Substitutions in a minibinder against a bacterial HIT domain-containing protein

The target, a bacterial HIT domain-containing protein: MPDTECIFCRGRDVDAELNRVEVWQDAHWRLTVALSSEVLGFAYLEPKRHISHIHSLDGDEAATFGPAMARATAALKLATGADVIYVYIFGDGVPHLHVHLAPHRGGDALNDQMIRGEIVEEKLSNGMTKFYSSEFPPLPRTELEDIATAVRLQLNS

The starting minibinder, 81 residues long: QPPYPFDEAFLARVLELLEDFFEEYPDAEITRIRYPNENTITVIARLPRGNIARLVFRDNGGGNYTAKLFMLDPYGRYTKN

The predicted pose of the binder on its target:
């Protein structure tokens, strides 16, 4: 069932807010490509149904996960020219399963930072310590949009 | 209702820091409060654009408190702000 508190359950309605664009969907899955990222073709595969974590995956989504992953990663590889697609599941702040798909070429400077970024610690005046990422400038938005279009074409051709 | 009898001075400090947090992030909404152990309170707040603030407050004893604010995107990566 959808969860009204979950931003990912809102689907396409929040894509602009999340700086992403949908490039493919089927009965159970959505694939979106990031429009603000240091990684060309960074993408998210997520179920339409509110499934909190990978350990809760069941039903038709469990049955279709492998095919959805295979299709998504193949399209990303072809569109980006990547050597491999890194696949990881991380983050419990929004309990709606989302699979990170990160295209990688040998020598890419950003591979080690795909999961968390470079962490900065800042002591605030009230005694709290703030943890955030140093800036990794995103690639030009037009390049990210062009790759999203290429992925969409791969998945709809 | 917390599952542990947290020290009153600690709770007062947590509320003070939460007030400071909401002054900086007035659009934030608390979505979850967790109590991992008798010395720790974790508050998760939703921010604009699906970002998340995770605040971890710890009572180290002897009036020593720590508070950490983690700035995250909806996918769990650290963000600026």
């Amino acid at each position: 069932m959808p969860d009204t508190e979950c931003i990912f359950c809102r689907g396409r309605d929040v894509d602009a807010e999340l700086n992403r664009v949908e490039v493919w969907q089927d009965a159970h899955w959505r694939l979106t490509v990031a429009l603000s990222s240091e990684v060309l073709g960074f993408a998210y595969l997520e179920p339409k149904r509110h499934i909190s974590h990978i350990h809760s995956l069941d039903g038709d989504e469990a049955a279709t996960f492998g095919p959805a992953m295979a299709r998504a990663t193949a399209a990303l590889k072809l569109a980006t020219g990547a050597d491999v697609i890194y696949v990881y599941i991380f983050g419990d702040g929004v309990p709606h399963l989302h699979v990170h798909l990160a295209p990688h070429r040998g020598g890419d400077a950003l591979n080690d930072q795909m999961i968390r970024g470079e962490i900065v610690e800042e002591k605030l005046s009230n005694g709290m310590t703030k943890f955030y990422s140093s800036e990794f400038p995103p690639l030009p938005r037009t390049e990210l949009e062009d790759i999203a279009t290429a992925v969409r074409l791969q998945l709809n051709s | 209702q917390p599952p542990y009898p947290f020290d009153e001075a600690f709770l007062a400090r947590v509320l003070e820091l939460l007030e400071d947090f909401f002054e900086e992030y007035p659009d934030a909404e608390i979505t979850r409060i967790r109590y991992p152990n008798e010395n720790t309170i974790t508050v998760i707040a939703r921010l604009p654009r699906g970002n998340i603030a995770r605040l971890v407050f710890r009572d180290n004893g002897g009036g020593n408190y720590t508070a950490k604010l983690f700035m995250l995107d909806p996918y769990g990566r650290y963000t600026k702000n």

The binder's fourth strand pairs edge to edge with the target strand bearing Thr129 and Phe131, while its first helix lies against target Asn126 and Met128. Its sheet faces the target loop from Asp92 to Val94. In the binder's C-terminal loop, Tyr75 sits among target Phe8, Tyr44, His98 and His100. Nothing here is measured in a lab: the structures and every outcome are computed predictions. Each mutant is compared with its parent, the best design up to that point.

If R13L/L69D/R77D/T79Y is tested, it is expected to fall far behind the parent. The parent's Arg13 hydrogen-bonds to the backbone of target Asn126, Leu69 rests against target Met128 and Lys130, Arg77 forms a salt bridge with target Glu38, and Thr79 pairs with the backbone of target Ser133. The mutant cannot be placed reliably. Aspartate could plausibly spoil the packing at 69 and repel the target glutamate at 77, but the four effects cannot be separated.

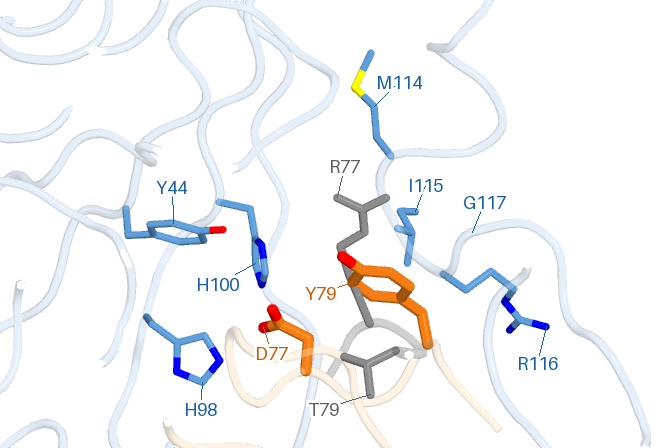
T79Y and R77D laid onto the parent's pose, with old side chains in gray, new ones in orange, and target residues including His100, Ile115 and Arg116 in blue. Dashes in these pictures mark polar contacts in a single prediction; the text goes by what most predictions agree on, which may be fewer bonds.

In the G50H/P74V mutant, the binder's predicted hold on the target is stronger. Gly50, in the third strand, only grazes target Ile7, Glu17 and Leu18, whereas histidine packs against all three and hydrogen-bonds to the glutamate. In the loop, Val74 keeps proline's contact with target Phe8 and trades target Leu18 for Val94. Filling the space beside the glycine probably helps, though either substitution could be responsible. This mutant becomes the parent.

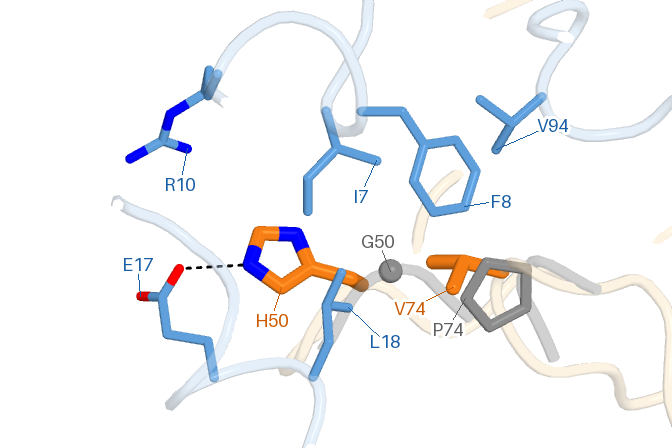
P74V and G50H with target Ile7, Phe8, Glu17, Leu18 and Val94.

For R13A/D20Q/F57I/R77M, predicted binding deteriorates sharply relative to the parent. Before the change, binder Arg13 and Asp20 hydrogen-bond to target Asn126, Phe57 brushes target Met128, and Arg77 lies against target His100, Met114 and Arg116. No dependable pose emerges afterwards, so the new contacts are unknown. Disturbing the helix and loop together may remove too much support.

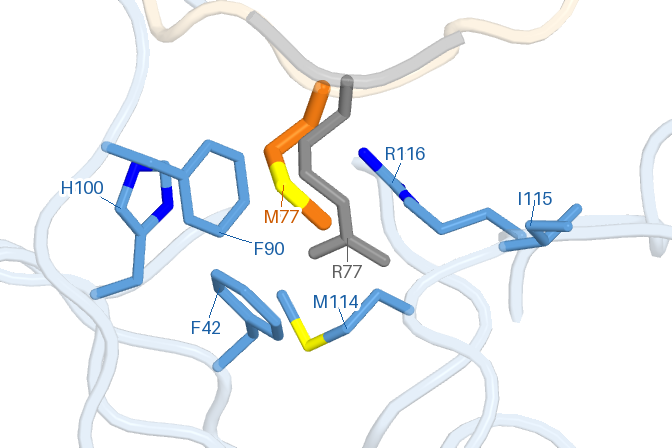
R77M with target Phe42, Phe90, His100, Met114 and Arg116.

G76V is predicted to render the binder much less potent. Gly76, in the C-terminal loop, makes only glancing contact with target Gly91. Valine meets target Phe90, the binder shifts, and its His50 loses target Ile7 and the hydrogen bond to Glu17. The loop may need glycine's small size or its freedom to adopt unusual backbone angles.

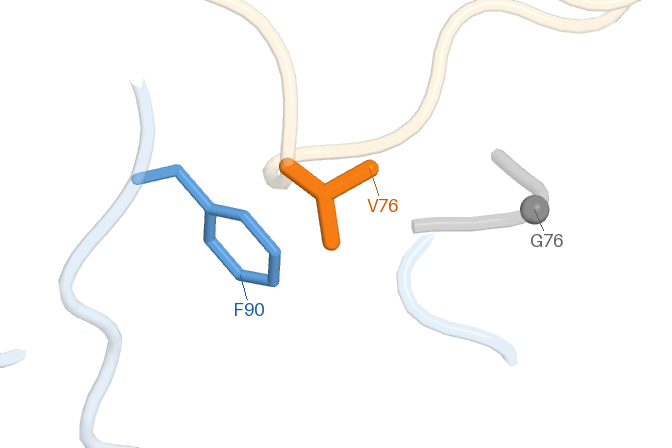
G76V beside target Phe90, with the parent laid onto the mutant's pose.

In the Y75R/K80M mutant, the modelled association is far weaker than in the parent. Binder Tyr75 normally occupies its aromatic pocket and hydrogen-bonds to target Arg20, but arginine lies against target Phe90 instead. In the altered pose, binder residue 80 moves from target Glu135 and Phe136 to Ile7, Phe8, Leu18 and Val94. Losing the tyrosine ring is a likely cause, although methionine's attraction to that hydrophobic patch could contribute.

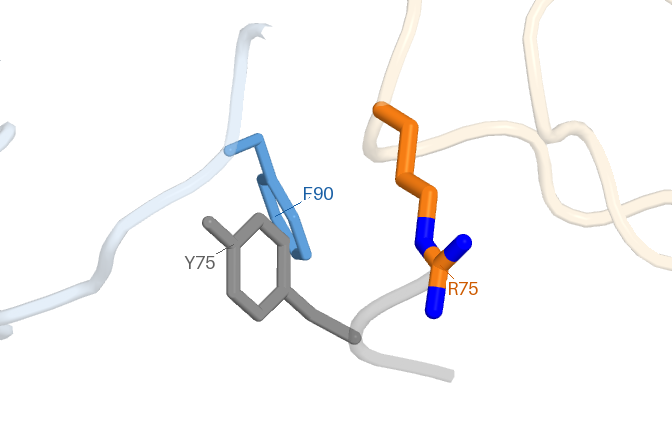
Y75R beside target Phe90, with the parent laid onto the mutant's pose.

If L17V/L69V is tested, it is predicted to trail the parent by a wide margin. In the helix, Leu17 sits snugly against target Asn126 and Met128, which valine hardly reaches. In the fourth strand, Val69 keeps target Lys130 and Phe131 but loses Met128 and the backbone hydrogen bond to Thr129. The pose moves as well. Valine preserves hydrophobicity, so leucine's length or shape seems to matter at one or both positions.

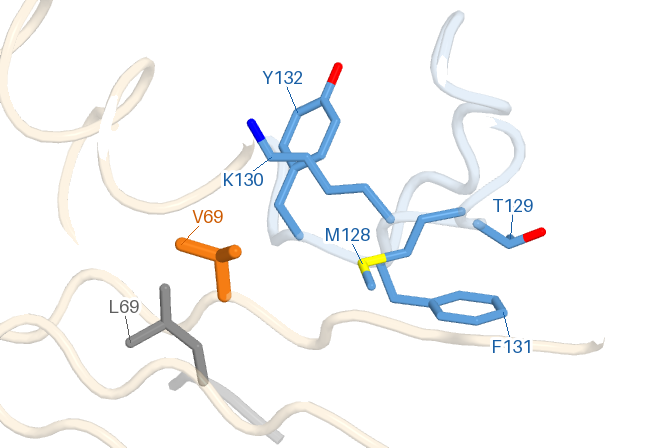
L69V with target Met128 through Tyr132.

With I44P/G76L, the binder's computed grip is much weaker. Ile44, in the second strand, skims target Asp92 and Gly93, while proline makes no lasting contact. Leu76 meets target Phe90, and the binder again shifts and loses contacts at His50. The resemblance to G76V points to position 76, though proline could also disrupt the binder's sheet.

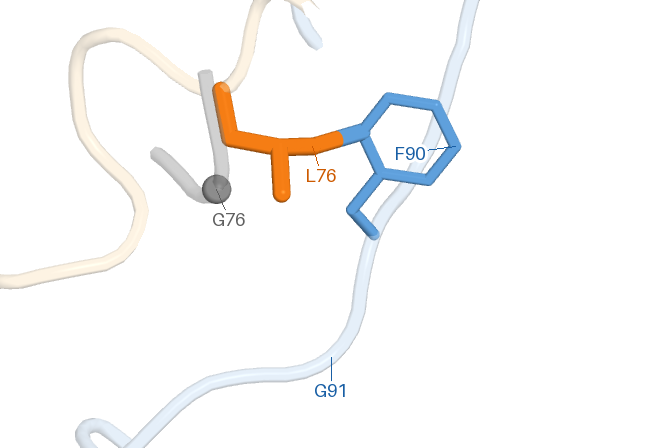
G76L with target Phe90 and Gly91.

For Y78P, predicted binding improves on the parent. The loop's Tyr78 contacts target Ile119, Phe131 and Tyr132, and proline retains only Ile119. Elsewhere, binder Arg32 gains a hydrogen bond to the backbone of target Gly93, the Tyr75 backbone gains one to target His98, and Arg77 reaches target Phe90, although Arg54 loses its salt bridge to target Asp92. Proline restricts the backbone and may hold the loop in a shape that suits its neighbours. The substitution is carried forward.

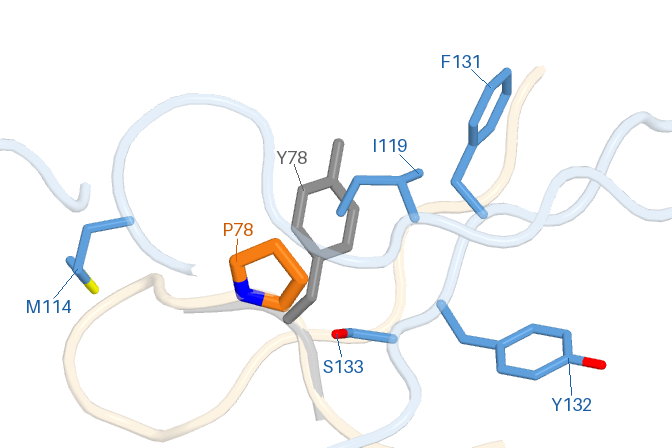
Y78P with target Ile119, Phe131, Tyr132 and Ser133.

G76A is expected to leave the binder far less potent. Glycine scarcely contacts target Phe90 and Gly91, whereas alanine presses against Phe90. The binder moves, and its Arg32 lets go of target Asp92, Gly93 and Pro95. Even a methyl group appears to be too much here, whether through crowding or backbone strain.

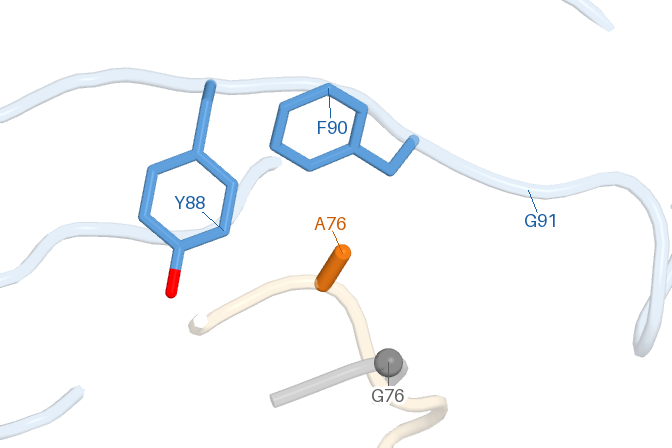
G76A with target Tyr88, Phe90 and Gly91.

In the R46K mutant, the modelled association is about as strong as in the parent. Arg46, in the second strand, forms a salt bridge with target Glu5, and lysine finds no consistent partner. That bridge apparently contributes little, as is common for charge pairs exposed to water. The parent keeps its arginine.

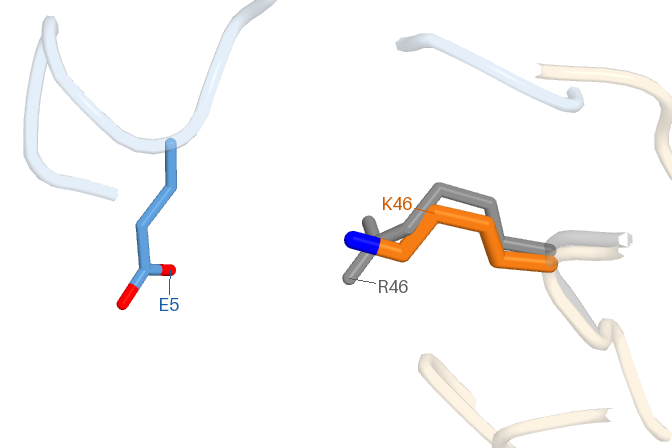
R46K with target Glu5.

If I44F/R54K/M71L/K80P is tested, it is expected to come out ahead of the parent. Phe44 covers target Asp92 and Gly93, a stretch that isoleucine only brushes. Lys54, in the third strand, forms a salt bridge with target Asp92 where the parent's arginine has no stable contact, while binder Arg34 gives up its own bridge to that residue. Leu71 preserves methionine's contacts with target Lys130, Phe131 and Tyr132, and Pro80 stays against target Glu135. A closer fit around target Asp92 may explain the gain, but no substitution is isolated. All four pass into the new parent.

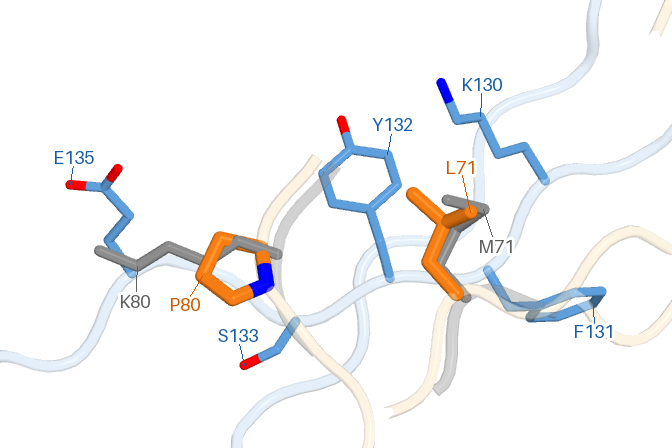
M71L and K80P with target Lys130, Phe131, Tyr132 and Glu135.

In the R77K mutant, the predicted hold is essentially unchanged. Arg77 bridges to target Glu38, lies against target Phe42, Phe90 and His100, and hydrogen-bonds to the backbone of target Ile115. Lysine loses the salt bridge and approaches the like charge of target Arg116, but keeps much of the packing and hydrogen-bonds to target Tyr44. These changes seem to cancel, and arginine is retained.

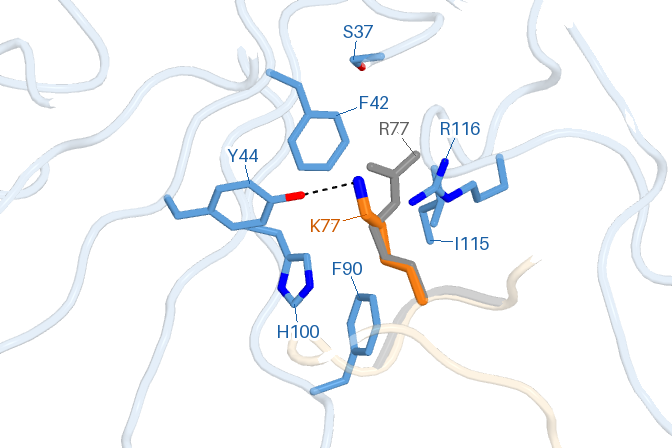
R77K with target Tyr44, Phe90, His100, Ile115 and Arg116.

For I52M/F57W/F70I/V74Q, computed binding declines relative to the parent. Met52 adds target Val94 to isoleucine's contact with Gly93, and Ile70 stays on target Phe131, but Trp57 largely loses phenylalanine's contact with target Met128. Val74 nestles among target Ile7, Phe8, Leu18 and Val94, of which glutamine keeps only Leu18. A polar amide probably suits this hydrophobic patch poorly, though the other substitutions may share the blame.

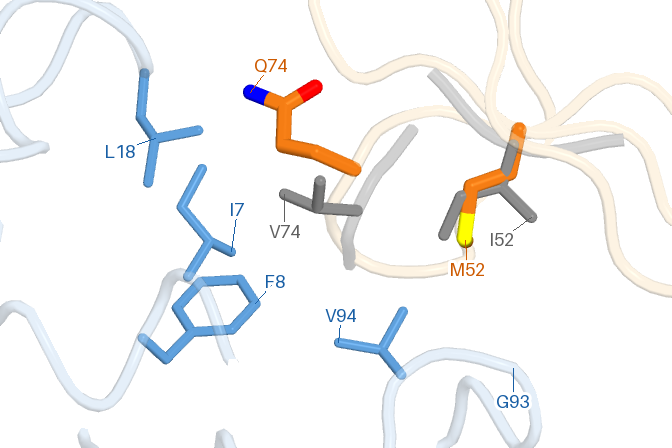
V74Q and I52M with target Ile7, Phe8, Leu18, Gly93 and Val94.

F44Y/L71F is predicted to make the binder less potent. The binder's new Tyr44 retains the packing against target Asp92 and Gly93 and adds a hydrogen bond to the aspartate, while Phe71 has the same partners as leucine. Those direct contacts do not explain the decline. Nearby, however, binder Tyr25 and Asn81 lose hydrogen bonds to target Lys130, and Pro80 leaves target Glu135, perhaps because the ring at 71 crowds them.

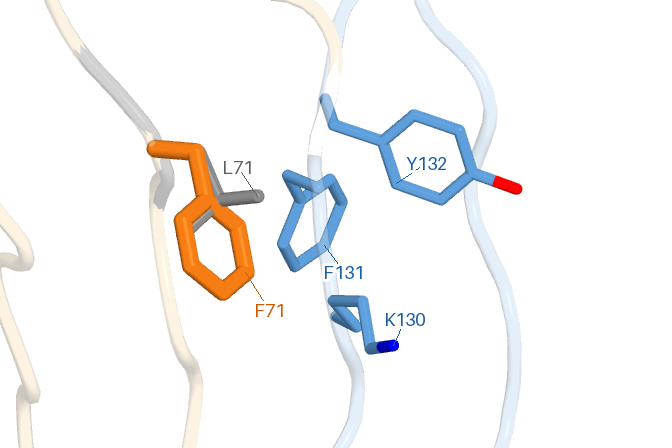
L71F with target Lys130, Phe131 and Tyr132.

In the L71F/R77K mutant, the modelled association is weaker than in the parent. Lys77 again exchanges the bridge to target Glu38 for a hydrogen bond to target Tyr44. Phe71 again keeps leucine's partners while binder Asn81 loses target Lys130. Since R77K alone is about neutral, phenylalanine is the likelier cause, possibly by unsettling the binder's tail.

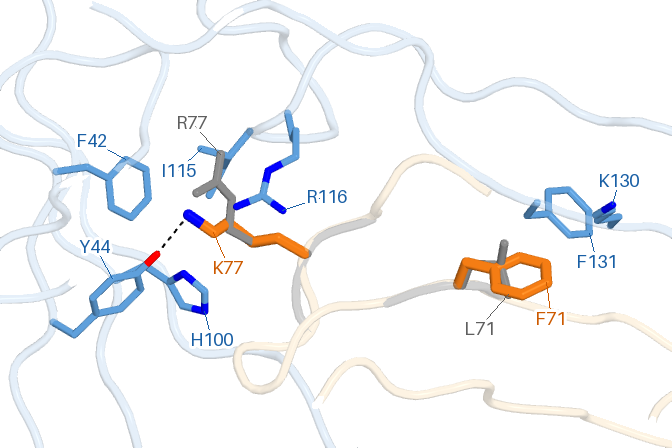
R77K and L71F with target Tyr44, His100, Lys130 and Phe131.

If H50G/R77I is tested, it is expected to finish behind the parent. Returning to Gly50 removes the packing against target Ile7 and Leu18 and the hydrogen bond to target Glu17. Ile77 still touches target Phe42, Phe90 and His100 but cannot make arginine's polar bonds to target Glu38 and Ile115. Either loss could account for the result, and the parent stands.

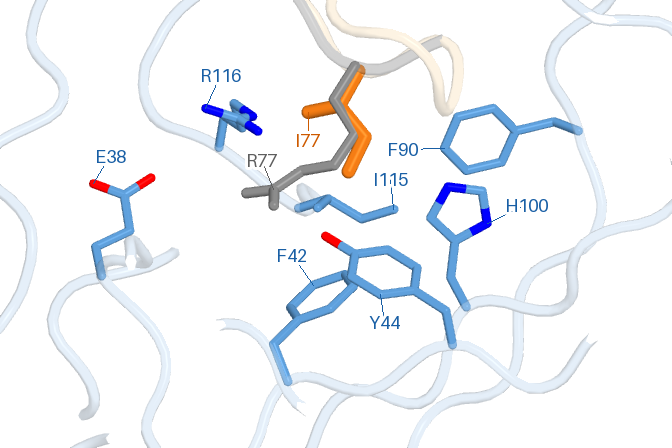
R77I with target Glu38, Phe42, Phe90, His100 and Arg116.

The best design overall carries I44F/G50H/R54K/M71L/P74V/Y78P/K80P. It is predicted to bind far better than the starting design, with a confidently modelled interface.

Its sequence: QPPYPFDEAFLARVLELLEDFFEEYPDAEITRIRYPNENTITVFARLPRHNIAKLVFRDNGGGNYTAKLFLLDVYGRPTPN

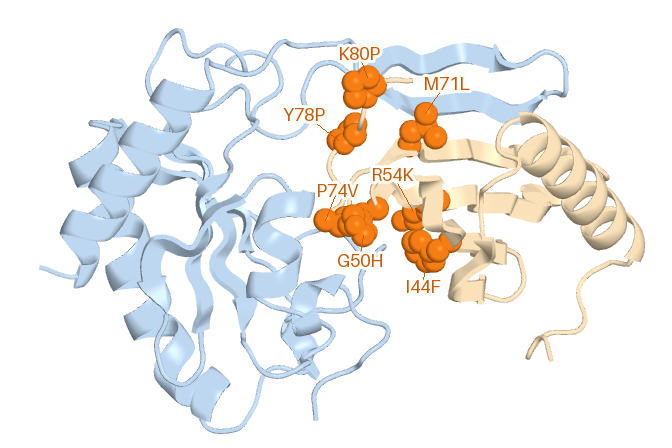
The final complex, with the target in pale blue, the binder in pale orange, and side chains that differ from the start as orange spheres.

The predictions favor a binder that pairs its fourth strand with target Thr129 and Phe131, supported by leucines at binder positions 17, 69 and 71. Its C-terminal loop does best with hydrophobic Val74 against target Ile7, Phe8, Leu18 and Val94, Tyr75 in the aromatic pocket, glycine at 76, a long basic side chain at 77 and proline at 78. On the binder's sheet, they favor His50 facing target Glu17, with Phe44 and Lys54 at target Asp92. The preferences for Gly76 and Pro78 rest on single substitutions, as does the tolerance for lysine at 46 and 77, while the others are inferred from combined changes.

The clearest thing to avoid is a side chain at binder position 76. The predictions also disfavor phenylalanine at 71 and, less certainly, shortening the leucines at 17 and 69, placing acids at 69 and 77, making 74 polar, replacing Tyr75, or disturbing the helix's hydrogen bonds to target Asn126.